# A Three-Helix Minibinder on a Transposase Domain, One Substitution at a Time

The target is the transposase IS111A/IS1328/IS1533 N-terminal domain-containing protein from Pseudonocardia; the sequence used here may be one domain of it. No binding has been measured for anything below: structures and effects alike are computed predictions.

Target sequence: MVDVATHAGERTFEVVAWLSERHLVLYVPEIEAATTAAAMPDAEDAARSLIVDLTGLDPAAVRCEIRLGRARGGLGGPPLPAV

Starting design, a minibinder of 94 residues: SKKDEYEKIEIEAFKFMKKEMEKKAKELGIDEEEYADFFKFIELLFKKAVERLKKKGDPEEMEEIIRKPVKEYIDIFEDYVEDAAAAKKKKKKN

The predicted pose of the binder on its target:
């Protein structure tokens, strides 16, 4: 693997994920946008696609740090980063 | 003006999105108090999507392109109320 493309303009985005019955929901706080994926193995590709679509960055320059969020109370709510 | 056109599209898109989400919550027996915080989160996402579309400067594209985030955020809200409804059934049962 050649590492050259990952050096130019590389950006790391935090992604907060929470699992619901139908989807994995992915929230990207830096761009204040969300998307869904079928399951955790699909999460990085889905988040990368969202980020690329909204920022125009080269896909090779995008890194995702995916963290599981917590549901707030029994009624849910916005995802919170894991502590 | 272009500013007025953007505002009209935003208002109509938000109204549609809110009606669809309220309809789903009512179908599942989830009242406003139960989804209010999550609805505010969805509203934030919607407003940010509108901001991005306004930067393009083309109202004709905005009307078509806004449909995707609206549909996606309705879907995410539906996940939330489905989970809330499931949690209520568990708690009430035992």
């Amino acid at each position: 693997m050649v590492d050259v493309a990952t050096h130019a303009g590389e950006r790391t985005f935090e992604v907060v994920a929470w699992l619901s019955e139908r989807h994995l929901v992915l929230y990207v706080p830096e761009i204040e946008a969300a998307t869904t994926a079928a399951a955790m193995p699909d999460a990085e590709d889905a988040a990368r696609s969202l980020i690329v679509d909204l920022t125009g960055l080269d896909p090779a320059a995008v890194r995702c740090e995916i963290r599981l969020g917590r549901a707030r109370g029994g009624l849910g709510g916005p995802p919170l980063p894991a502590v | 003006s272009k500013k007025d056109e953007y505002e009209k599209i935003e208002i109509e898109a938000f109204k549609f999105m809110k009606k669809e989400m309220e309809k789903k919550a009512k179908e599942l027996g989830i009242d406003e108090e139960e989804y209010a915080d999550f609805f505010k989160f969805i509203e934030l996402l919607f407003k940010k999507a509108v901001e991005r579309l306004k930067k393009k400067g083309d109202p004709e594209e905005m009307e078509e392109i806004i449909r995707k985030p609206v549909k996606e955020y309705i879907d995410i809200f539906e996940d939330y109320v489905e989970d809330a409804a499931a949690a209520k059934k568990k708690k009430k049962k035992n």

In the modelled complex, helices 2 and 3 of the binder carry most of the interface. On helix 2, F38 and F41 rest against target W18, with F41 also reaching Y27 and P78. L45 covers Y27, E32 and A33, K48 forms a salt bridge with E32, and R52 sits by I31 and L54. On helix 3, E72, Y73 and I76 run along the target strand A34 to T36, Y80 lies over L75 and G77, and the acids D75, E78, D79 and D83 gather near target S20 to H23, where R22 offers a positive charge.

Each round makes one substitution in the running best, the strongest predicted design so far. A variant replaces it only if its predicted binding is better.

## Round 1: R52K

R52, on helix 2, hydrogen-bonds to the backbone of target I31 and lies against L54. Lysine keeps the positive charge but has a narrower head group.

The interaction made by the R52K variant is predicted to lose a great deal of strength against the running best, which stays as it was.

The model finds no trustworthy placement for this variant, so its new contacts cannot be read. Charge alone is probably not enough here; arginine's broader head may matter.

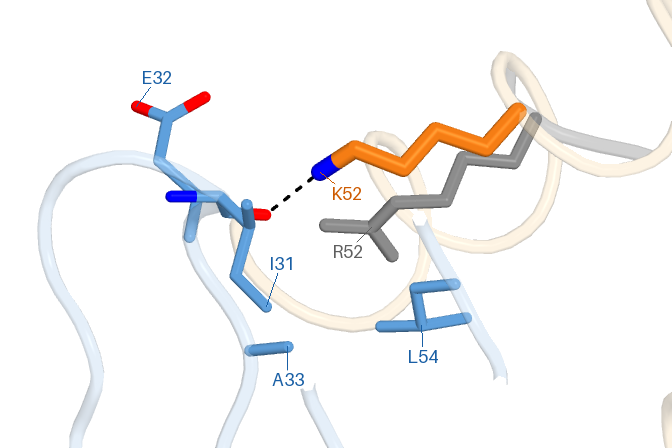
Close-up of R52K near target I31, E32, A33 and L54, with the old side chain in gray, the new one in orange and the target's residues in blue. Dashes in these pictures mark polar contacts in a single prediction; the discussion ignores those that don't recur across predictions.

## Round 2: I76A

I76, on helix 3, fits against target V25, A34 and T36. Alanine is also nonpolar, but much smaller.

Following I76A, this binder is predicted to bind the target far more weakly. The running best is unchanged.

Again the predicted pose is too uncertain to interpret. A likely reason is the loss of greasy surface facing V25 and A34.

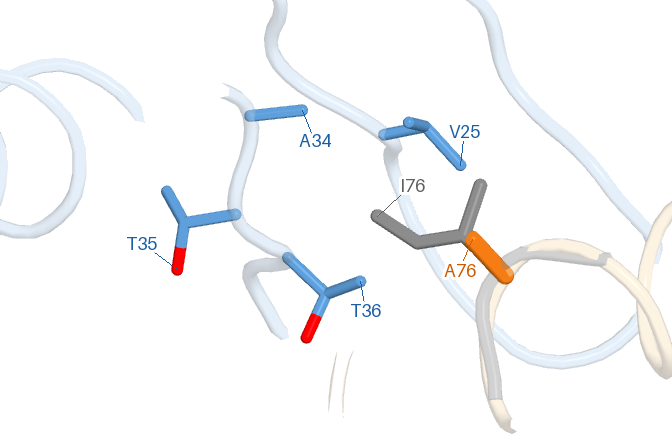
I76A laid onto the earlier design's pose, beside target V25, A34, T35 and T36.

## Round 3: L45A

L45, on helix 2, covers target Y27, E32 and A33. This substitution also trims a large nonpolar side chain to a small one.

The L45A variant shows greatly reduced predicted binding to the target, and it is not carried forward.

No dependable pose emerges. Alanine probably leaves too little nonpolar surface to cover Y27 and A33.

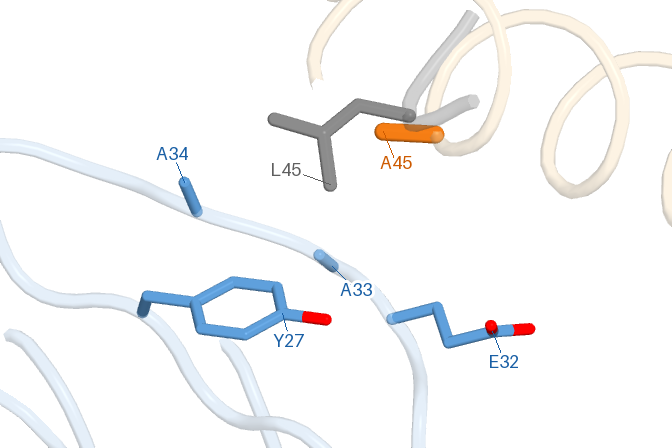
L45A laid onto the earlier design's pose, beside target Y27, E32, A33 and A34.

## Round 4: E34A

E34 lies near the start of helix 2 and only grazes target L75. Alanine removes its negative charge and most of its length.

Due to E34A, the predicted interaction is badly undermined. The running best stays in place.

The model cannot place this variant with confidence. So slight a contact does not explain so large a predicted loss, and the cause remains open.

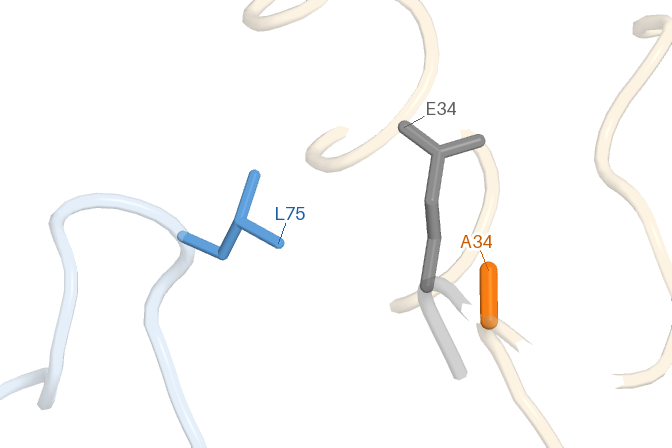
Close-up of E34A near target L75.

## Round 5: Y80D

Y80, on helix 3, spreads its aromatic ring over target L75 and G77. Aspartate is smaller and negatively charged.

Following Y80D, predicted binding to the target is greatly reduced, so the running best keeps its tyrosine.

This variant, too, lacks a reliable pose. The probable reason is that a charged group is a poor replacement for an aromatic ring beside nonpolar L75.

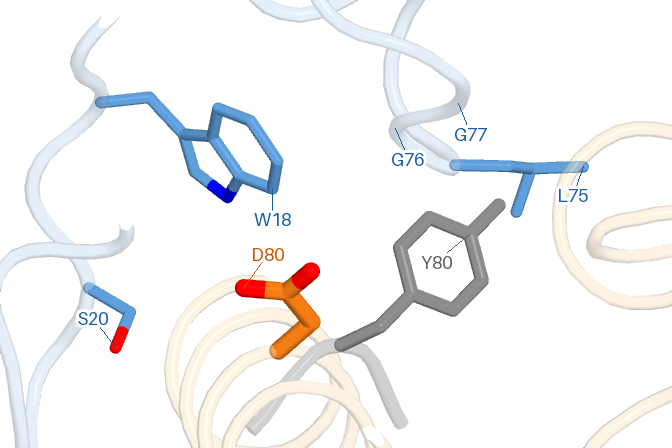
Y80D laid onto the earlier design's pose, beside target W18, S20, L75, G76 and G77.

## Round 6: D83L

D83, near the end of helix 3, touches target S20 and hydrogen-bonds to the backbone of E21. It also sits close to E21's own negative charge, a possible source of repulsion that leucine would remove.

There is reason to expect that D83L makes binding to the target weaker, though the predicted drop is not among the largest. The running best stands.

L83 merely brushes target P81. Leucine's side chain cannot form the hydrogen bond to E21, and that loss probably outweighs any relief from the like charges.

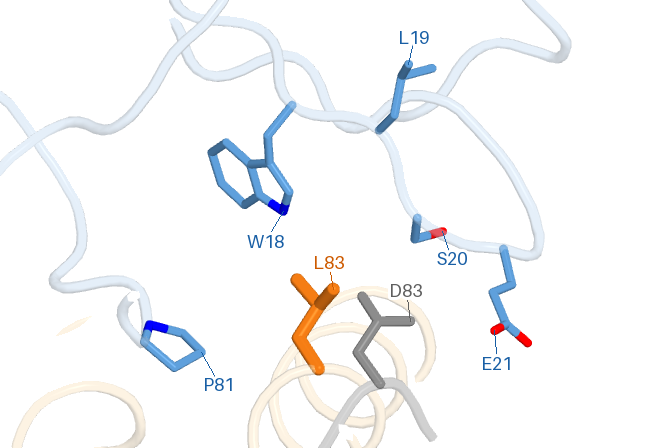
Close-up of D83L near target W18, L19, S20, E21 and P81.

## Round 7: D37E

D37, on helix 2, has no steady contact with the target. Glutamate carries the same charge on a slightly longer side chain.

The interaction made by the D37E variant is predicted to keep roughly the strength of the running best, which is retained.

E37 just reaches target G76. Elsewhere, binder E72 gains a hydrogen bond to the backbone of T36 and E82 settles against E21, while D75 loses its salt bridge with R22. These shifts may simply offset one another.

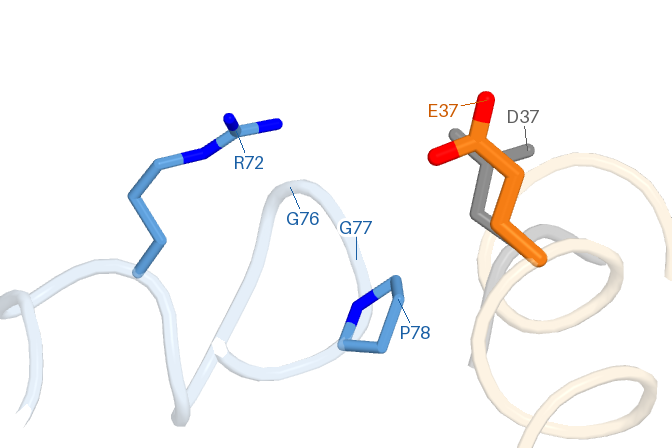
Close-up of D37E near target R72, G76, G77 and P78.

## Round 8: A49S

A49, on helix 2 between K48 and R52, makes no steady contact with the target. Serine is only a little larger, but polar.

Following A49S, this binder is predicted to bind the target far more strongly. The variant becomes the running best.

The binder's S49 now rests on target L54, joined there by binder L53. R52 gains contact with I31, and K56 hydrogen-bonds to the backbone of D53. The salt bridge between D75 and R22 is lost. The gain probably comes from this closer fit of helix 2 as a whole, more than from serine's own small contact.

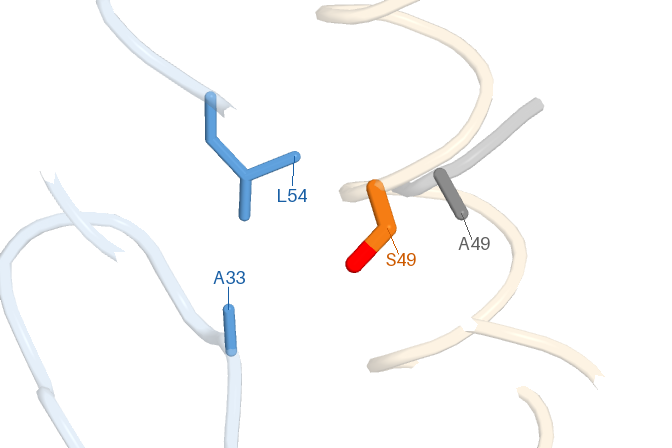
Close-up of A49S near target A33 and L54.

## Round 9: D75L

In the running best, D75 on helix 3 lies against target H23, and its backbone hydrogen-bonds to R22. Leucine swaps a negative charge for a nonpolar side chain.

The D75L variant shows improved predicted binding to the target, and it becomes the running best.

Yet L75 makes only light contact with target H23 and T36, and binder E72 no longer packs against T35. The contacts do not account for the gain.

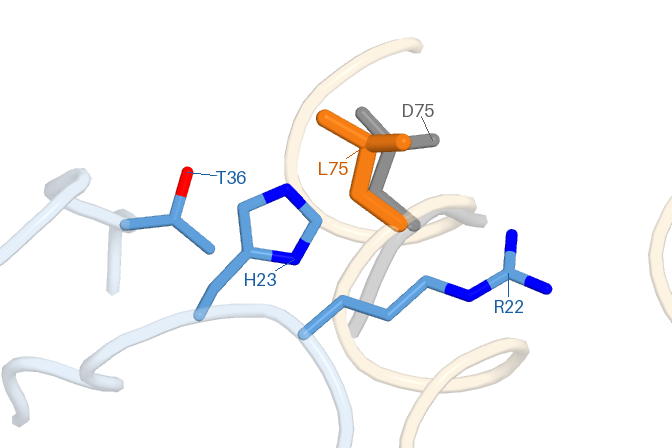
Close-up of D75L near target R22, H23 and T36.

## Round 10: K48R

K48, on helix 2, lies against target E32 and forms a salt bridge with it. Arginine is also positively charged.

Due to K48R, the predicted interaction is essentially undisturbed. The running best keeps its lysine.

R48 makes the same packing contact and salt bridge with E32. A positive charge seems to be what counts, and either residue supplies it.

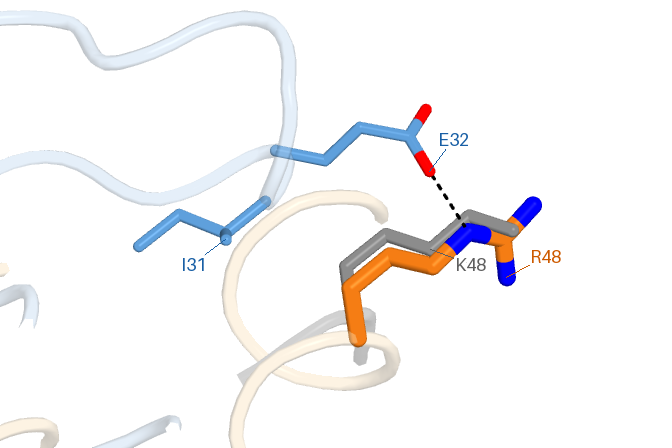
Close-up of K48R near target I31 and E32.

## Round 11: E72L

E72, on helix 3, hydrogen-bonds to target T35 and T36, including the backbone of T36. Leucine is of similar size but nonpolar.

Following E72L, predicted binding to the target is greatly reduced, and the substitution is dropped.

L72 packs on T35, and binder F41, L44 and L75 pick up contacts with W18, E32 and H23 respectively. However, binder S49 and L53 lose L54, and R52 loses I31. Leucine's side chain cannot hydrogen-bond to the threonines, which is the likeliest reason for the fall.

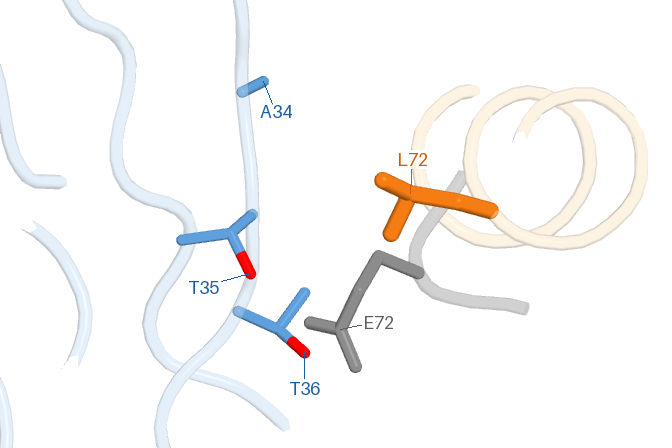
Close-up of E72L near target A34, T35 and T36.

## Round 12: R52V

The arginine of the first round returns, now packed on target I31 and L54. Valine is shorter and uncharged.

There is reason to expect that R52V makes binding to the target much weaker. The running best does not change.

V52 still meets L54 but not I31. The binder's S49 also leaves L54, K68 loses its hydrogen bond to the target's own S49, and Y73 loses its bond to the backbone of A34. Valine is probably too short to span the arginine's contacts.

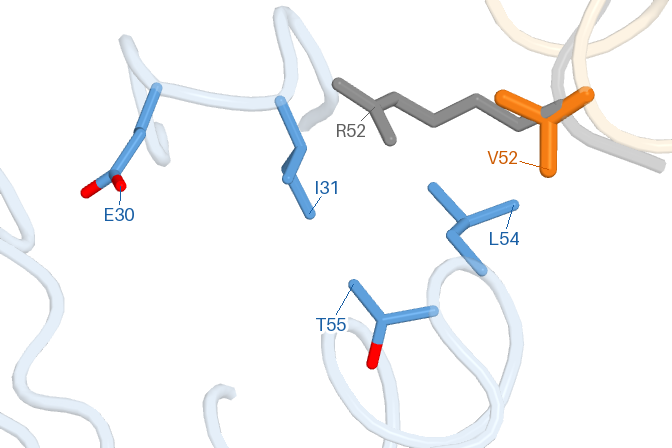
Close-up of R52V near target E30, I31, L54 and T55.

## Round 13: L44E

L44, on helix 2, just touches target E32. Glutamate brings a negative charge near another one.

The interaction made by the L44E variant is predicted to be about as strong as that of the running best, which is kept.

E44 has no steady target contact. With so little resting on this side chain, the swap probably costs little.

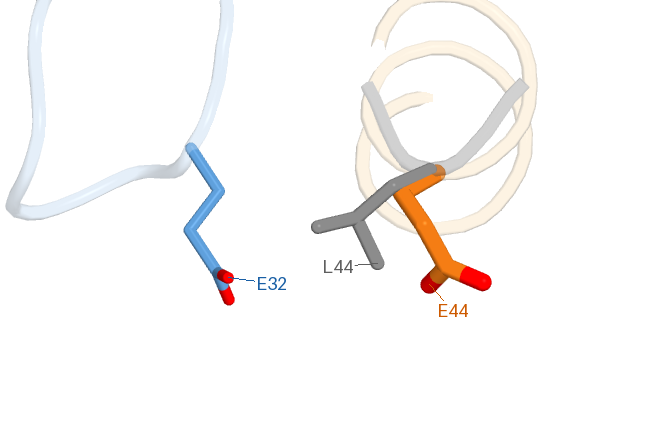
Close-up of L44E near target E32.

## Round 14: A84V

A84, late in helix 3, makes no steady contact with the target. Valine adds some nonpolar bulk.

Following A84V, this binder is predicted to bind the target about as strongly as before, and the running best remains.

V84 makes no steady contact either. Binder K56 gains a hydrogen bond to the backbone of V52 and packs on D53, but without a clear predicted benefit.

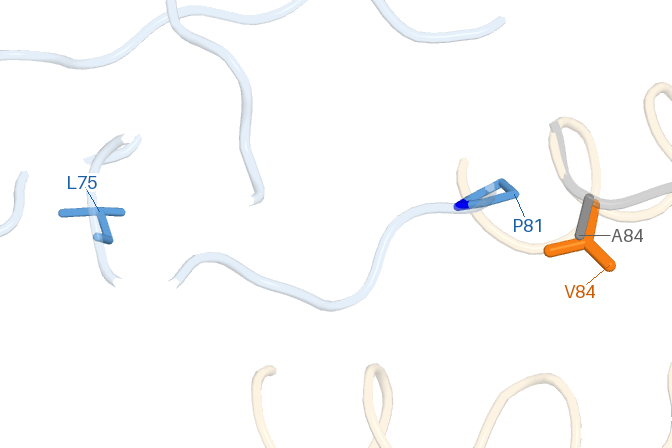
Close-up of A84V near target L75 and P81.

## Round 15: R52I

R52 still packs on target I31 and L54. Isoleucine offers more nonpolar surface than valine, but no charge.

The R52I variant shows greatly reduced predicted binding to the target. The arginine stays.

I52 keeps L54 and loses I31, and the same neighboring contacts of binder S49, K68 and Y73 vanish as with valine. Extra greasy bulk apparently does not replace a long, charged side chain.

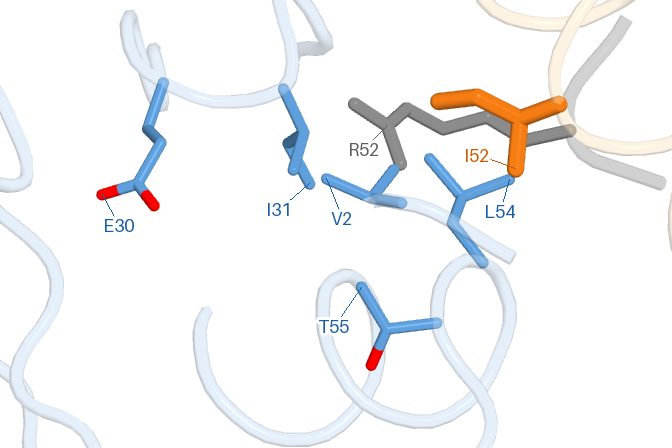
Close-up of R52I near target V2, E30, I31, L54 and T55.

## Round 16: L53M

L53, on helix 2, packs on target L54. Methionine is also nonpolar, but more flexible.

Due to L53M, the predicted interaction is severely undermined, so the substitution is not adopted.

M53 still packs on L54, and binder L75 even gains contact with H23. The listed contacts do not explain the loss.

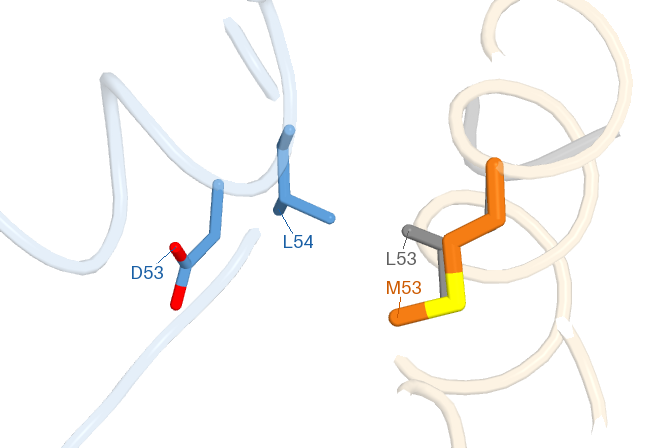
Close-up of L53M near target D53 and L54.

## The best design and what this target wants

The best design overall is the starting sequence with A49S and D75L, predicted to bind far more strongly than the start.

Final sequence: SKKDEYEKIEIEAFKFMKKEMEKKAKELGIDEEEYADFFKFIELLFKKSVERLKKKGDPEEMEEIIRKPVKEYILIFEDYVEDAAAAKKKKKKN

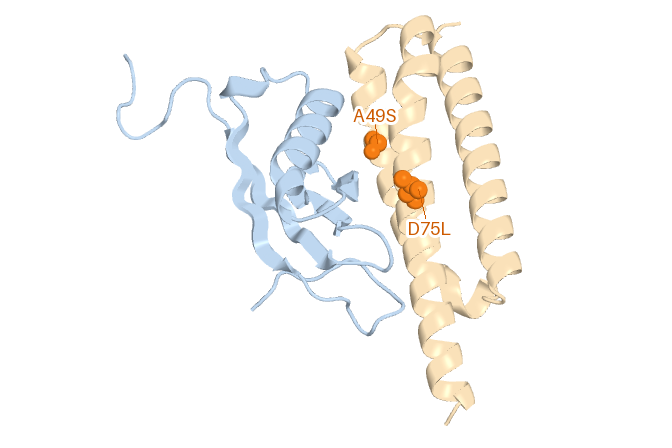
The whole final complex, with the target in pale blue, the binder in pale orange and the side chains that differ from the start as orange spheres.

The predictions favor a binder that meets this target with two helices. On helix 2, position 45 wants a large nonpolar side chain against Y27, and position 48 a positive charge, lysine or arginine, for E32. Position 52 wants arginine: lysine, valine and isoleucine all fare far worse. Serine at 49 and leucine at 53 are favored beside L54.

On helix 3, position 76 wants nonpolar bulk against V25 and A34, while position 72 needs a side chain that can hydrogen-bond to T35 and T36. Aspartate suits position 83, by the backbone of E21, and tyrosine is favored over aspartate at 80. Leucine is preferred to aspartate at 75, for reasons the contacts leave unclear.

What to avoid is trimming the large nonpolar residues to alanine, or putting greasy side chains where the target offers hydrogen bonds. Positions 37, 44 and 84 tolerate the changes tried. E34 is best left alone, since its replacement by alanine is predicted to be costly even though it hardly meets the target.